# Mutations in a minibinder designed against a betaproteobacterial ferredoxin

Target ferredoxin: MNMSAFAPAGAELAREIGLSQDIAECIEHCRSCELVCLGMATGHCLRKGGRHVEEDHLRTMIVCARTCALAAEVLTTGSSLHRQICAVCADVCDACISSCRDLDEMELCIEACRRCKDSCENMTDM

Starting binder: QDIEKEIKEILKASAAKLYEKLKQKYENDKNYSDDGEKGYKILSKLILDPSDFFKEFKKIINQ

A model of the two together, with the target as the first chain:
């Protein structure tokens, strides 16, 4: 059985359903950021304790994750709200980076938020 | 038009499903720190009550 492992599914699928490559990339970054922020907040942070479970930190991570999910939905549906939501998403990603910067072993979250911030800023410039 | 209302409806629609995933993960993970339960309660509150989330969301965008 021949299984293709090389399809760049996101970009090709986005083109087939009428989404630009820039929008498809932003959706992918938002979904990755959502996954990483939720996964680390509900796992790594609860295992570490201490400053990782400070309410302001956890709130920032959850707001970031939920905002990234919202941005992905709005971008997928082509809603006219996408510029506004992406502007908010970039700001909350920046806040999440700042919240994670002084905490141990948060590099995956910081990088996911940086990629999402950059993509969302791109959407607001269009 | 009413961006606040639309956001609240989207968040409410996914809140129960997200909470159940958090609950299952927490119940299955035995490696949490002593104050991990405090963190779990904080996350649960933030997920289940979109009013608290939305209040914080607006605070961030008004900077």
């Amino acid at each position: 059985m021949n299984m293709s492992a090389f399809a760049p599914a996101g970009a090709e699928l986005a083109r087939e359903i009428g989404l630009s490559q820039d929008i498809a990339e932003c959706i992918e970054h938002c979904r990755s950021c959502e996954l990483v922020c939720l996964g680390m907040a509900t796992g790594h942070c609860l295992r570490k304790g201490g400053r990782h479970v400070e309410e302001d930190h956890l709130r920032t991570m959850i707001v970031c994750a939920r905002t990234c999910a919202l941005a992905a939905e709005v971008l997928t549906t082509g809603s006219s709200l996408h510029r506004q939501i992406c502007a908010v998403c970039a700001d909350v990603c920046d806040a999440c980076i700042s919240s994670c910067r002084d905490l141990d072993e948060m590099e995956l979250c910081i990088e996911a938020c940086r990629r999402c911030k950059d993509s969302c800023e791109n959407m607001t410039d269009m | 038009q009413d961006i606040e209302k639309e956001i609240k409806e989207i968040l409410k629609a996914s809140a129960a499903k997200l909470y159940e995933k958090l609950k299952q993960k927490y119940e299955n993970d035995k490696n949490y720190s002593d104050d991990g339960e405090k963190g779990y309660k904080i996350l649960s509150k933030l997920i289940l009550d979109p009013s608290d989330f939305f209040k914080e969301f607006k605070k961030i965008i008004n900077q």

The 63-residue binder laid three helices across a mostly helical site. Hydrophobic target residues, including Leu38, Leu46, Leu58, Ile62, Val63, Leu70 and Val88, lay among the charged Arg47, Arg59 and Arg66, with a loop at Gly49 and Gly50 alongside.

All structures and outcomes were computed rather than measured, with each mutation judged from a predicted interface. Each trial modified the best design so far, called the template, and was compared with it.

## Trial 1: serine 14 to glutamine, leucine 46 to phenylalanine, isoleucine 60 to valine

One mutation fell in each binder helix. Ser14 had hydrogen-bonded to target Arg66, while binder Leu46 lay against target Arg59 and Ile62, and Ile60 against target Val63 and Val92. The set was predicted to be tolerated, and the template stayed. Gln14 lost the hydrogen bond, Phe46 added target Glu55, and Val60 moved to target Ala87 and Val88, so gains may have offset losses.

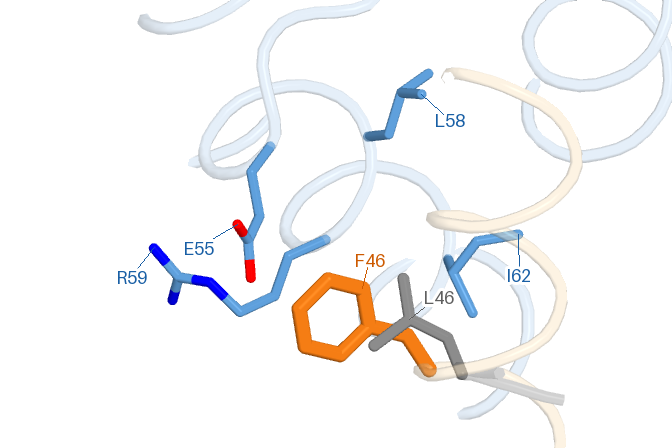
Leucine 46 (gray) to phenylalanine (orange), with target Glu55, Leu58, Arg59 and Ile62 (blue). Here and below, any dashes link polar atoms that lie close in one sampled model; only those that persist from model to model count as bonds in the text.

## Trial 2: aspartate 29 to glutamate, glycine 39 to isoleucine

Asp29, in the binder's loop, had formed a salt bridge with target Arg47, and Gly39 in its second helix had grazed target Leu46, Val53 and Leu58. This variant was predicted to bind far worse and could not be placed reliably. Isoleucine may have crowded the interface, although neither mutation was tested alone.

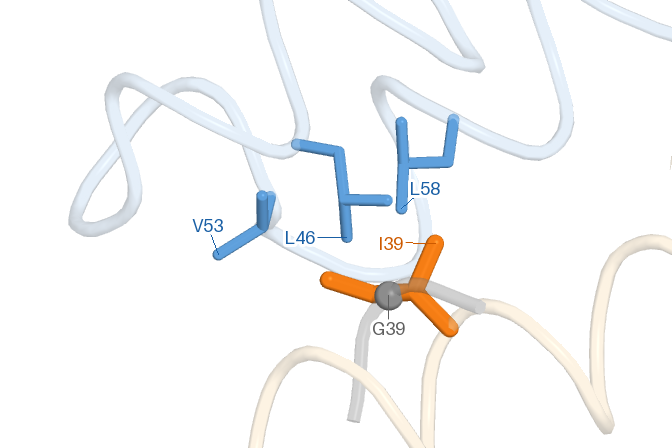
Glycine 39 to isoleucine, with target Leu46, Val53 and Leu58.

## Trial 3: leucine 11 to glycine, aspartate 35 to arginine, phenylalanine 53 to glutamate

Binder Leu11 and Phe53 had both rested on target Arg66, while Asp35 hydrogen-bonded to the backbone of target Gly50. The mutations were predicted to be severely damaging, and no dependable pose emerged. Removing two hydrophobic side chains and reversing a loop charge could each have contributed.

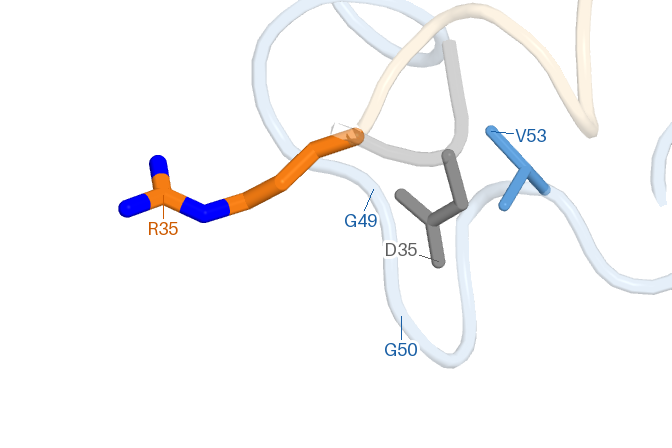
Aspartate 35 to arginine, with target Gly49, Gly50 and Val53.

## Trial 4: leucine 22 to isoleucine, tyrosine 32 to glutamine, glycine 36 to glutamine

Binder Leu22 had touched target Thr42, Tyr32 had engaged target Thr42, Leu46 and Arg47, and Gly36 had brushed target Leu46. The combination was predicted to be harmless but was not retained. Ile22 kept its contact, whereas Gln32 disengaged and binder Ser33 lost its hydrogen bonds to target Leu46. Gln36 settled against target Leu46 and Arg47, perhaps compensating.

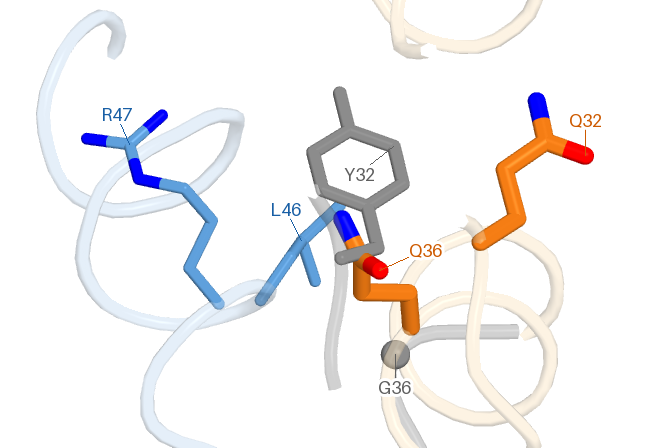
Tyrosine 32 and glycine 36 to glutamine, with target Leu46 and Arg47 and the old binder overlaid on the new pose.

## Trial 5: leucine 43 to alanine, glutamate 56 to lysine, isoleucine 60 to valine

Leu43, in the binder's second helix, had nestled among target Ala41, Thr42, Leu46, Leu58 and Ile62. In the third, Glu56 had paired with target Arg59, and Ile60 had met target Val63 and Val92. Binding was predicted to be worse. Ala43 scarcely reached target Ile62, Lys56 lost the salt bridge, and Val60 moved to target Gln84 and Val88. Because Val60 had been tolerated earlier, the vacated pocket and reversed charge were likelier causes.

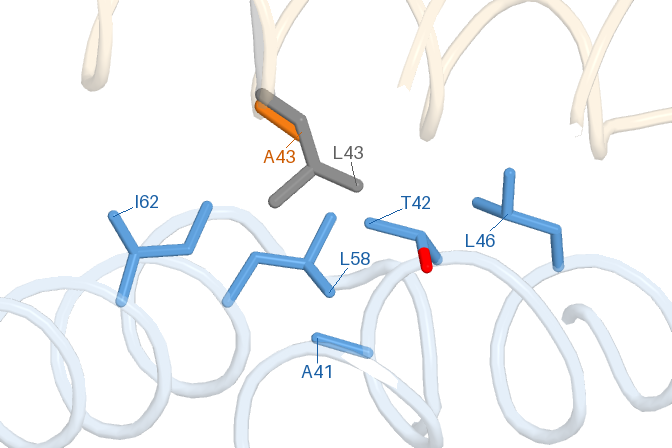
Leucine 43 to alanine, with target Ala41, Thr42, Leu46, Leu58 and Ile62.

## Trial 6: isoleucine 10 to arginine, lysine 21 to phenylalanine

In the binder's first helix, Ile10 had touched target Leu70, and Lys21 had lacked a stable partner. The pair was predicted to be advantageous and entered the template. Arg10 kept the Leu70 contact and added a salt bridge to target Glu73, while Phe21 covered target Leu38 and Thr42. Either the charge pairing or the added nonpolar burial could explain the gain.

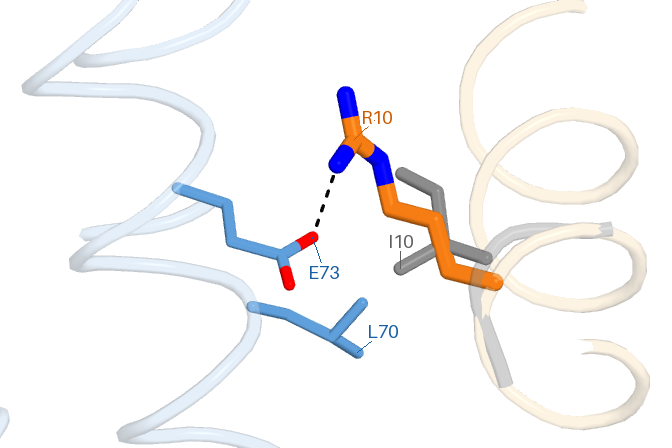
Isoleucine 10 to arginine, with target Leu70 and Glu73.

## Trial 7: aspartate 35 to histidine

Binder Asp35 had lain against target Gly49 and Val53 while hydrogen-bonding to the Gly50 backbone. This single mutation was predicted to be harmful. His35 retained only the Gly49 contact, and nearby binder Ser33 lost hydrogen bonds to the target backbone. A short carboxylate probably suited this loop better than a bulky ring.

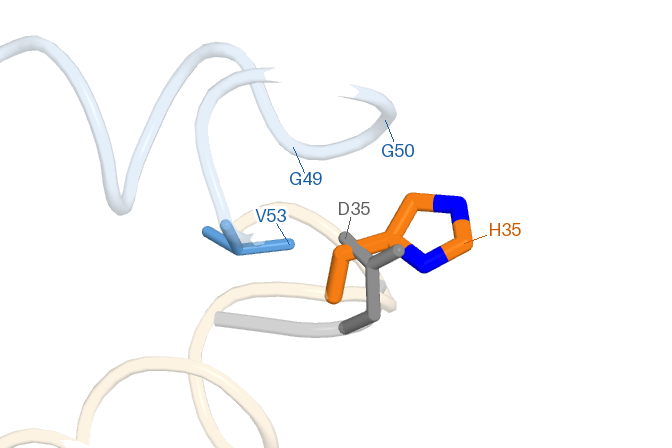
Aspartate 35 to histidine, with target Gly49, Gly50 and Val53.

## Trial 8: isoleucine 3 to tyrosine, glutamate 56 to phenylalanine, isoleucine 60 to alanine

In the template, Ile3 had touched target Gln84, Glu56 target Arg59 and Val63, and Ile60 target Asp91 and Val92. Predicted binding was essentially unchanged, so the template stood. Tyr3, Phe56 and Ala60 met target Leu81, Val63 and Val88, respectively, suggesting that these positions could accommodate several shapes.

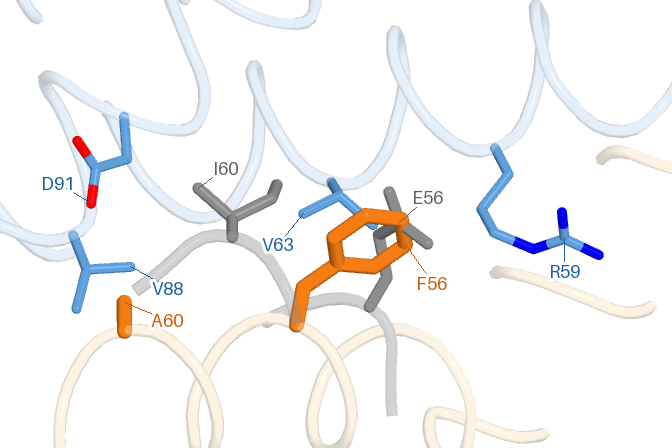
Isoleucine 60 to alanine and glutamate 56 to phenylalanine, with target Arg59, Val63, Val88 and Asp91 and the old binder overlaid on the new pose.

## Trial 9: lysine 25 to arginine

Lys25, in the binder's first helix, had hydrogen-bonded to target Thr42 and the backbone of target Gly39. Arginine was predicted to be helpful and was carried forward. It kept both bonds, despite lying near the similarly charged target Arg47. The contacts did not explain the improvement.

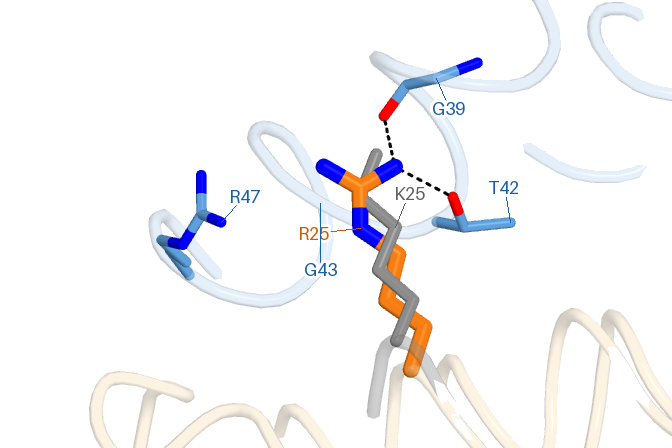
Lysine 25 to arginine, with target Gly39, Thr42, Gly43 and Arg47.

## Trial 10: arginine 10 to glutamate, arginine 25 to glycine, isoleucine 47 to phenylalanine

Binder Arg10 had paired with target Glu73, Arg25 had bonded to target Gly39 and Thr42, and Ile47 had skimmed target Ile62 and Arg66. The trio was predicted to be highly damaging and yielded no trustworthy pose. Repulsion between Glu10 and target Glu73 was one plausible cause, and removal of the Arg25 side chain another.

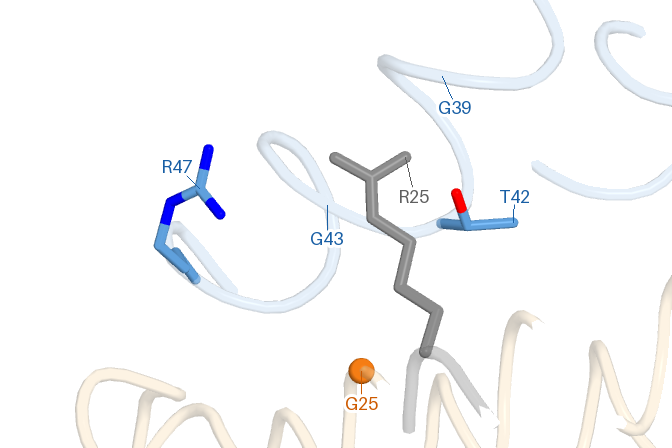
Arginine 25 to glycine, with target Gly39, Thr42, Gly43 and Arg47.

## Trial 11: serine 14 to aspartate, leucine 43 to glutamine

Binder Ser14 had hydrogen-bonded to target Arg66, and Leu43 had filled the pocket beside target Leu58 and Ile62. Far worse binding was predicted, with the binder's placement uncertain. Burying a polar amide among hydrophobic residues was probably costly, though Asp14 could have shared the blame.

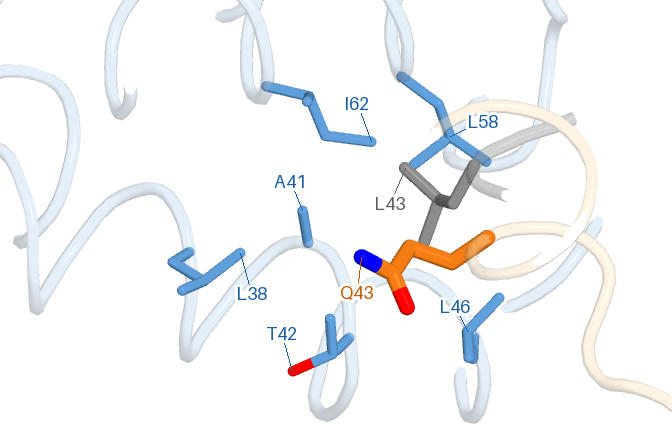
Leucine 43 to glutamine, with target Leu38, Ala41, Thr42, Leu46, Leu58 and Ile62.

## Trial 12: arginine 10 to glycine, alanine 15 to serine

Binder Arg10 had engaged target Leu70 and Glu73, while Ala15 had just reached target Arg66. These mutations were predicted to be very harmful. Gly10 made no lasting contact, and although Ser15 hydrogen-bonded to Arg66, binder Leu11 and Leu18 each lost an interaction with it. Besides removing the salt bridge, glycine may have loosened the first helix.

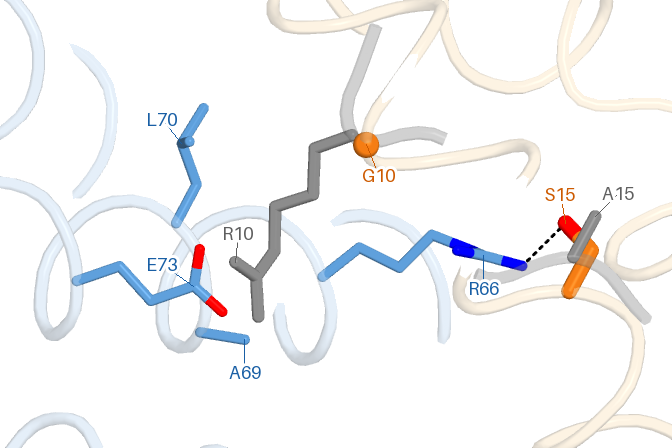
Arginine 10 to glycine and alanine 15 to serine, with target Arg66, Ala69, Leu70 and Glu73.

## Trial 13: alanine 15 to glycine, aspartate 35 to glutamate, isoleucine 60 to alanine

Binder Ala15 had grazed target Arg66, Asp35 had fitted against target Gly49, Gly50 and Val53, and Ile60 had touched target Thr60, Val63 and Val92. The design was predicted to bind much worse. Glu35 kept the Gly50 hydrogen bond but lost the surrounding packing, and Ala60 shifted to target Val88. Since Ala60 had been tolerated before, suspicion fell on the longer acid or the helix-weakening glycine.

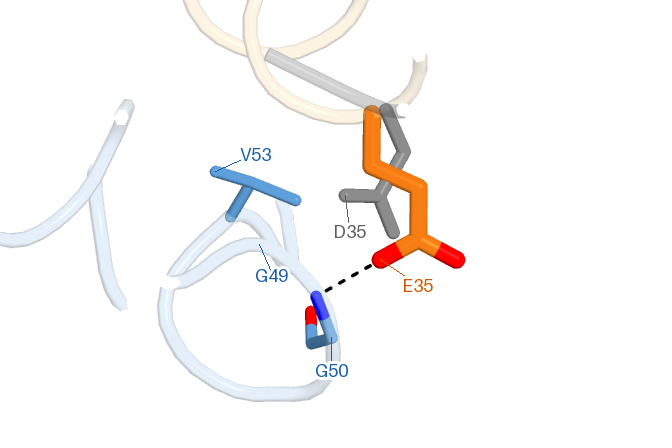
Aspartate 35 to glutamate, with target Gly49, Gly50 and Val53.

## Trial 14: glycine 36 to alanine, phenylalanine 57 to leucine

Gly36, in the binder's second helix, had hardly reached target Leu46, while Phe57 in the third had covered target Val63, Val88 and Val92. Together the mutations were predicted to be advantageous, and both were kept. Ala36 rested on target Leu46, Leu57 retained target Val63 and Val88, and binder Lys38 gained target Val53. Alanine may have improved packing and steadied its helix, but its effect was not isolated.

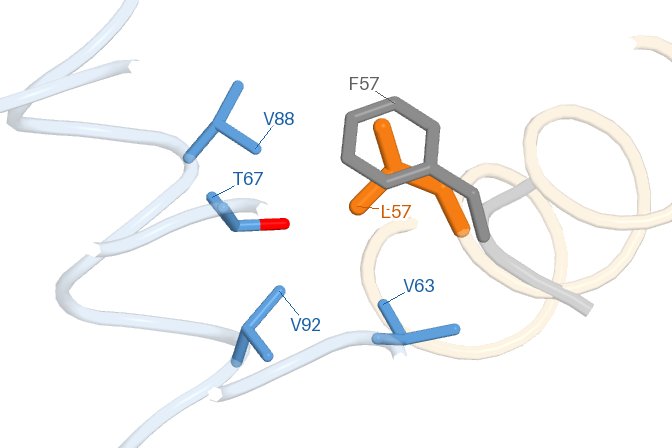
Phenylalanine 57 to leucine, with target Val63, Thr67, Val88 and Val92.

## Trial 15: phenylalanine 53 to tyrosine, lysine 59 to arginine

In the binder's third helix, Phe53 had contacted target Val63 and Arg66, and Lys59 had formed a salt bridge with target Asp56. The pair was predicted to be neutral and was not adopted. Tyr53 hydrogen-bonded to target Thr67, and the new arginine to target Thr60, perhaps merely replacing the lost Arg66 packing and salt bridge.

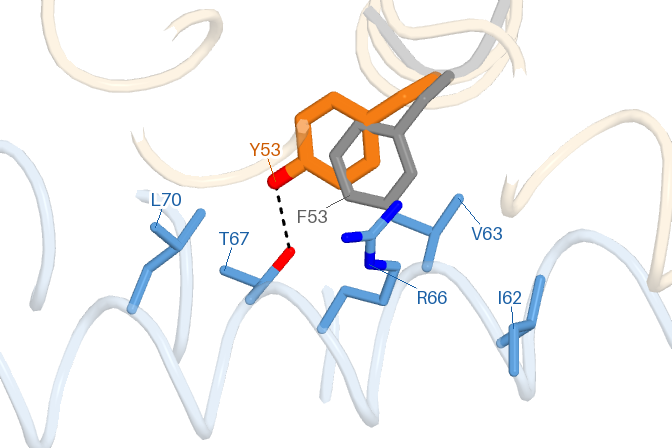
Phenylalanine 53 to tyrosine, with target Ile62, Val63, Arg66, Thr67 and Leu70.

## Trial 16: alanine 36 to threonine, tyrosine 40 to valine, isoleucine 42 to lysine

Along the binder's second helix, Ala36 and, faintly, Tyr40 had touched target Leu46, while Ile42 lay on target Glu55 and Leu58. The set was predicted to be strongly damaging. Thr36 and Lys42 hydrogen-bonded to the target backbone and Val40 met target Leu46, but the binder shifted, and its first helix lost contacts with target Leu70, Leu81 and Ile85. Local gains apparently came at the expense of the overall fit.

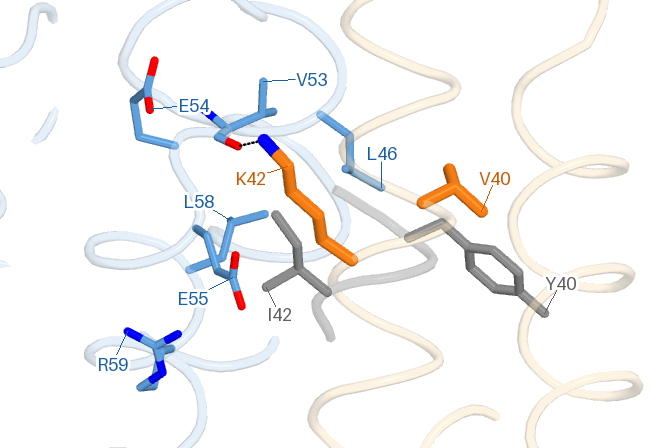
Isoleucine 42 to lysine and tyrosine 40 to valine, with target Leu46, Val53, Glu55 and Leu58.

## Trial 17: isoleucine 3 to leucine, tyrosine 19 to methionine, aspartate 52 to glutamate

Binder Ile3 had touched target Gln84 and Ile85, Tyr19 had made no consistent contact, and Asp52 had paired with target Arg59. The variant was predicted to bind better and became the template. Leu3 kept the same partners and Met19 remained unengaged. Glu52 preserved the salt bridge and added a backbone hydrogen bond with Arg59, one possible source of a gain that could not be assigned to any single mutation.

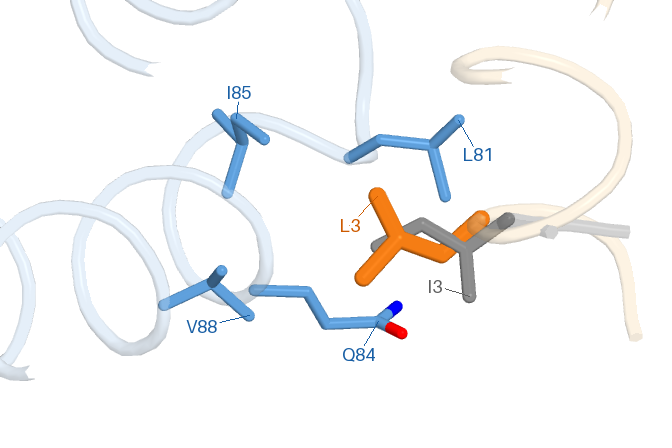
Isoleucine 3 to leucine, with target Leu81, Gln84, Ile85 and Val88.

## The resulting design and what the predictions favored

Best design overall: QDLEKEIKERLKASAAKLMEFLKQRYENDKNYSDDAEKGYKILSKLILDPSEFFKELKKIINQ

Carrying Leu3, Arg10, Met19, Phe21, Arg25, Ala36, Glu52 and Leu57, this binder was predicted to bind far better than the start, with a confidently modelled interface.

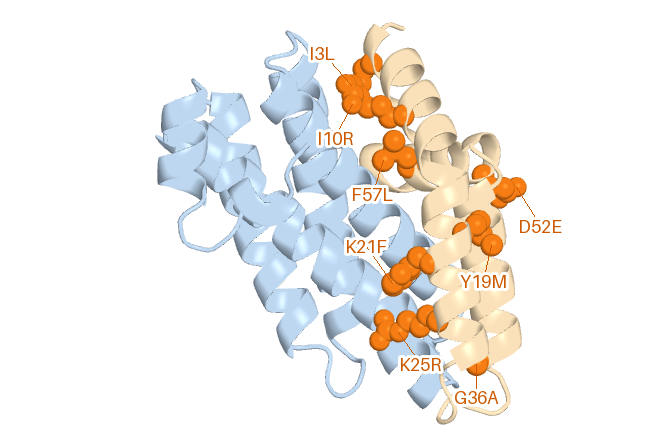
The final complex, with the target pale blue, the binder pale orange and the side chains that differ from the start as orange spheres.

The predictions favored hydrophobic binder side chains along the target helices: Leu43 in the pocket by target Leu58 and Ile62, Leu18 and Phe21 on target Leu38, and Phe53 and Leu57 on target Val63. Around these they favored Arg10 opposite target Glu73, an acid at position 52 opposite target Arg59, and alanine at position 36 against target Leu46. Single mutations supported two preferences directly: arginine over lysine at binder position 25, and aspartate over histidine at 35.

Binder positions 3, 32 and 60 accepted substitutions in some combinations, and extra hydrogen bonds did not guarantee improvement. Mostly on evidence from grouped mutations, the predictions disfavored replacing Asp35, making Leu43 small or polar, introducing glycine into the first helix, and placing bulk at position 39 or a positive charge at 42.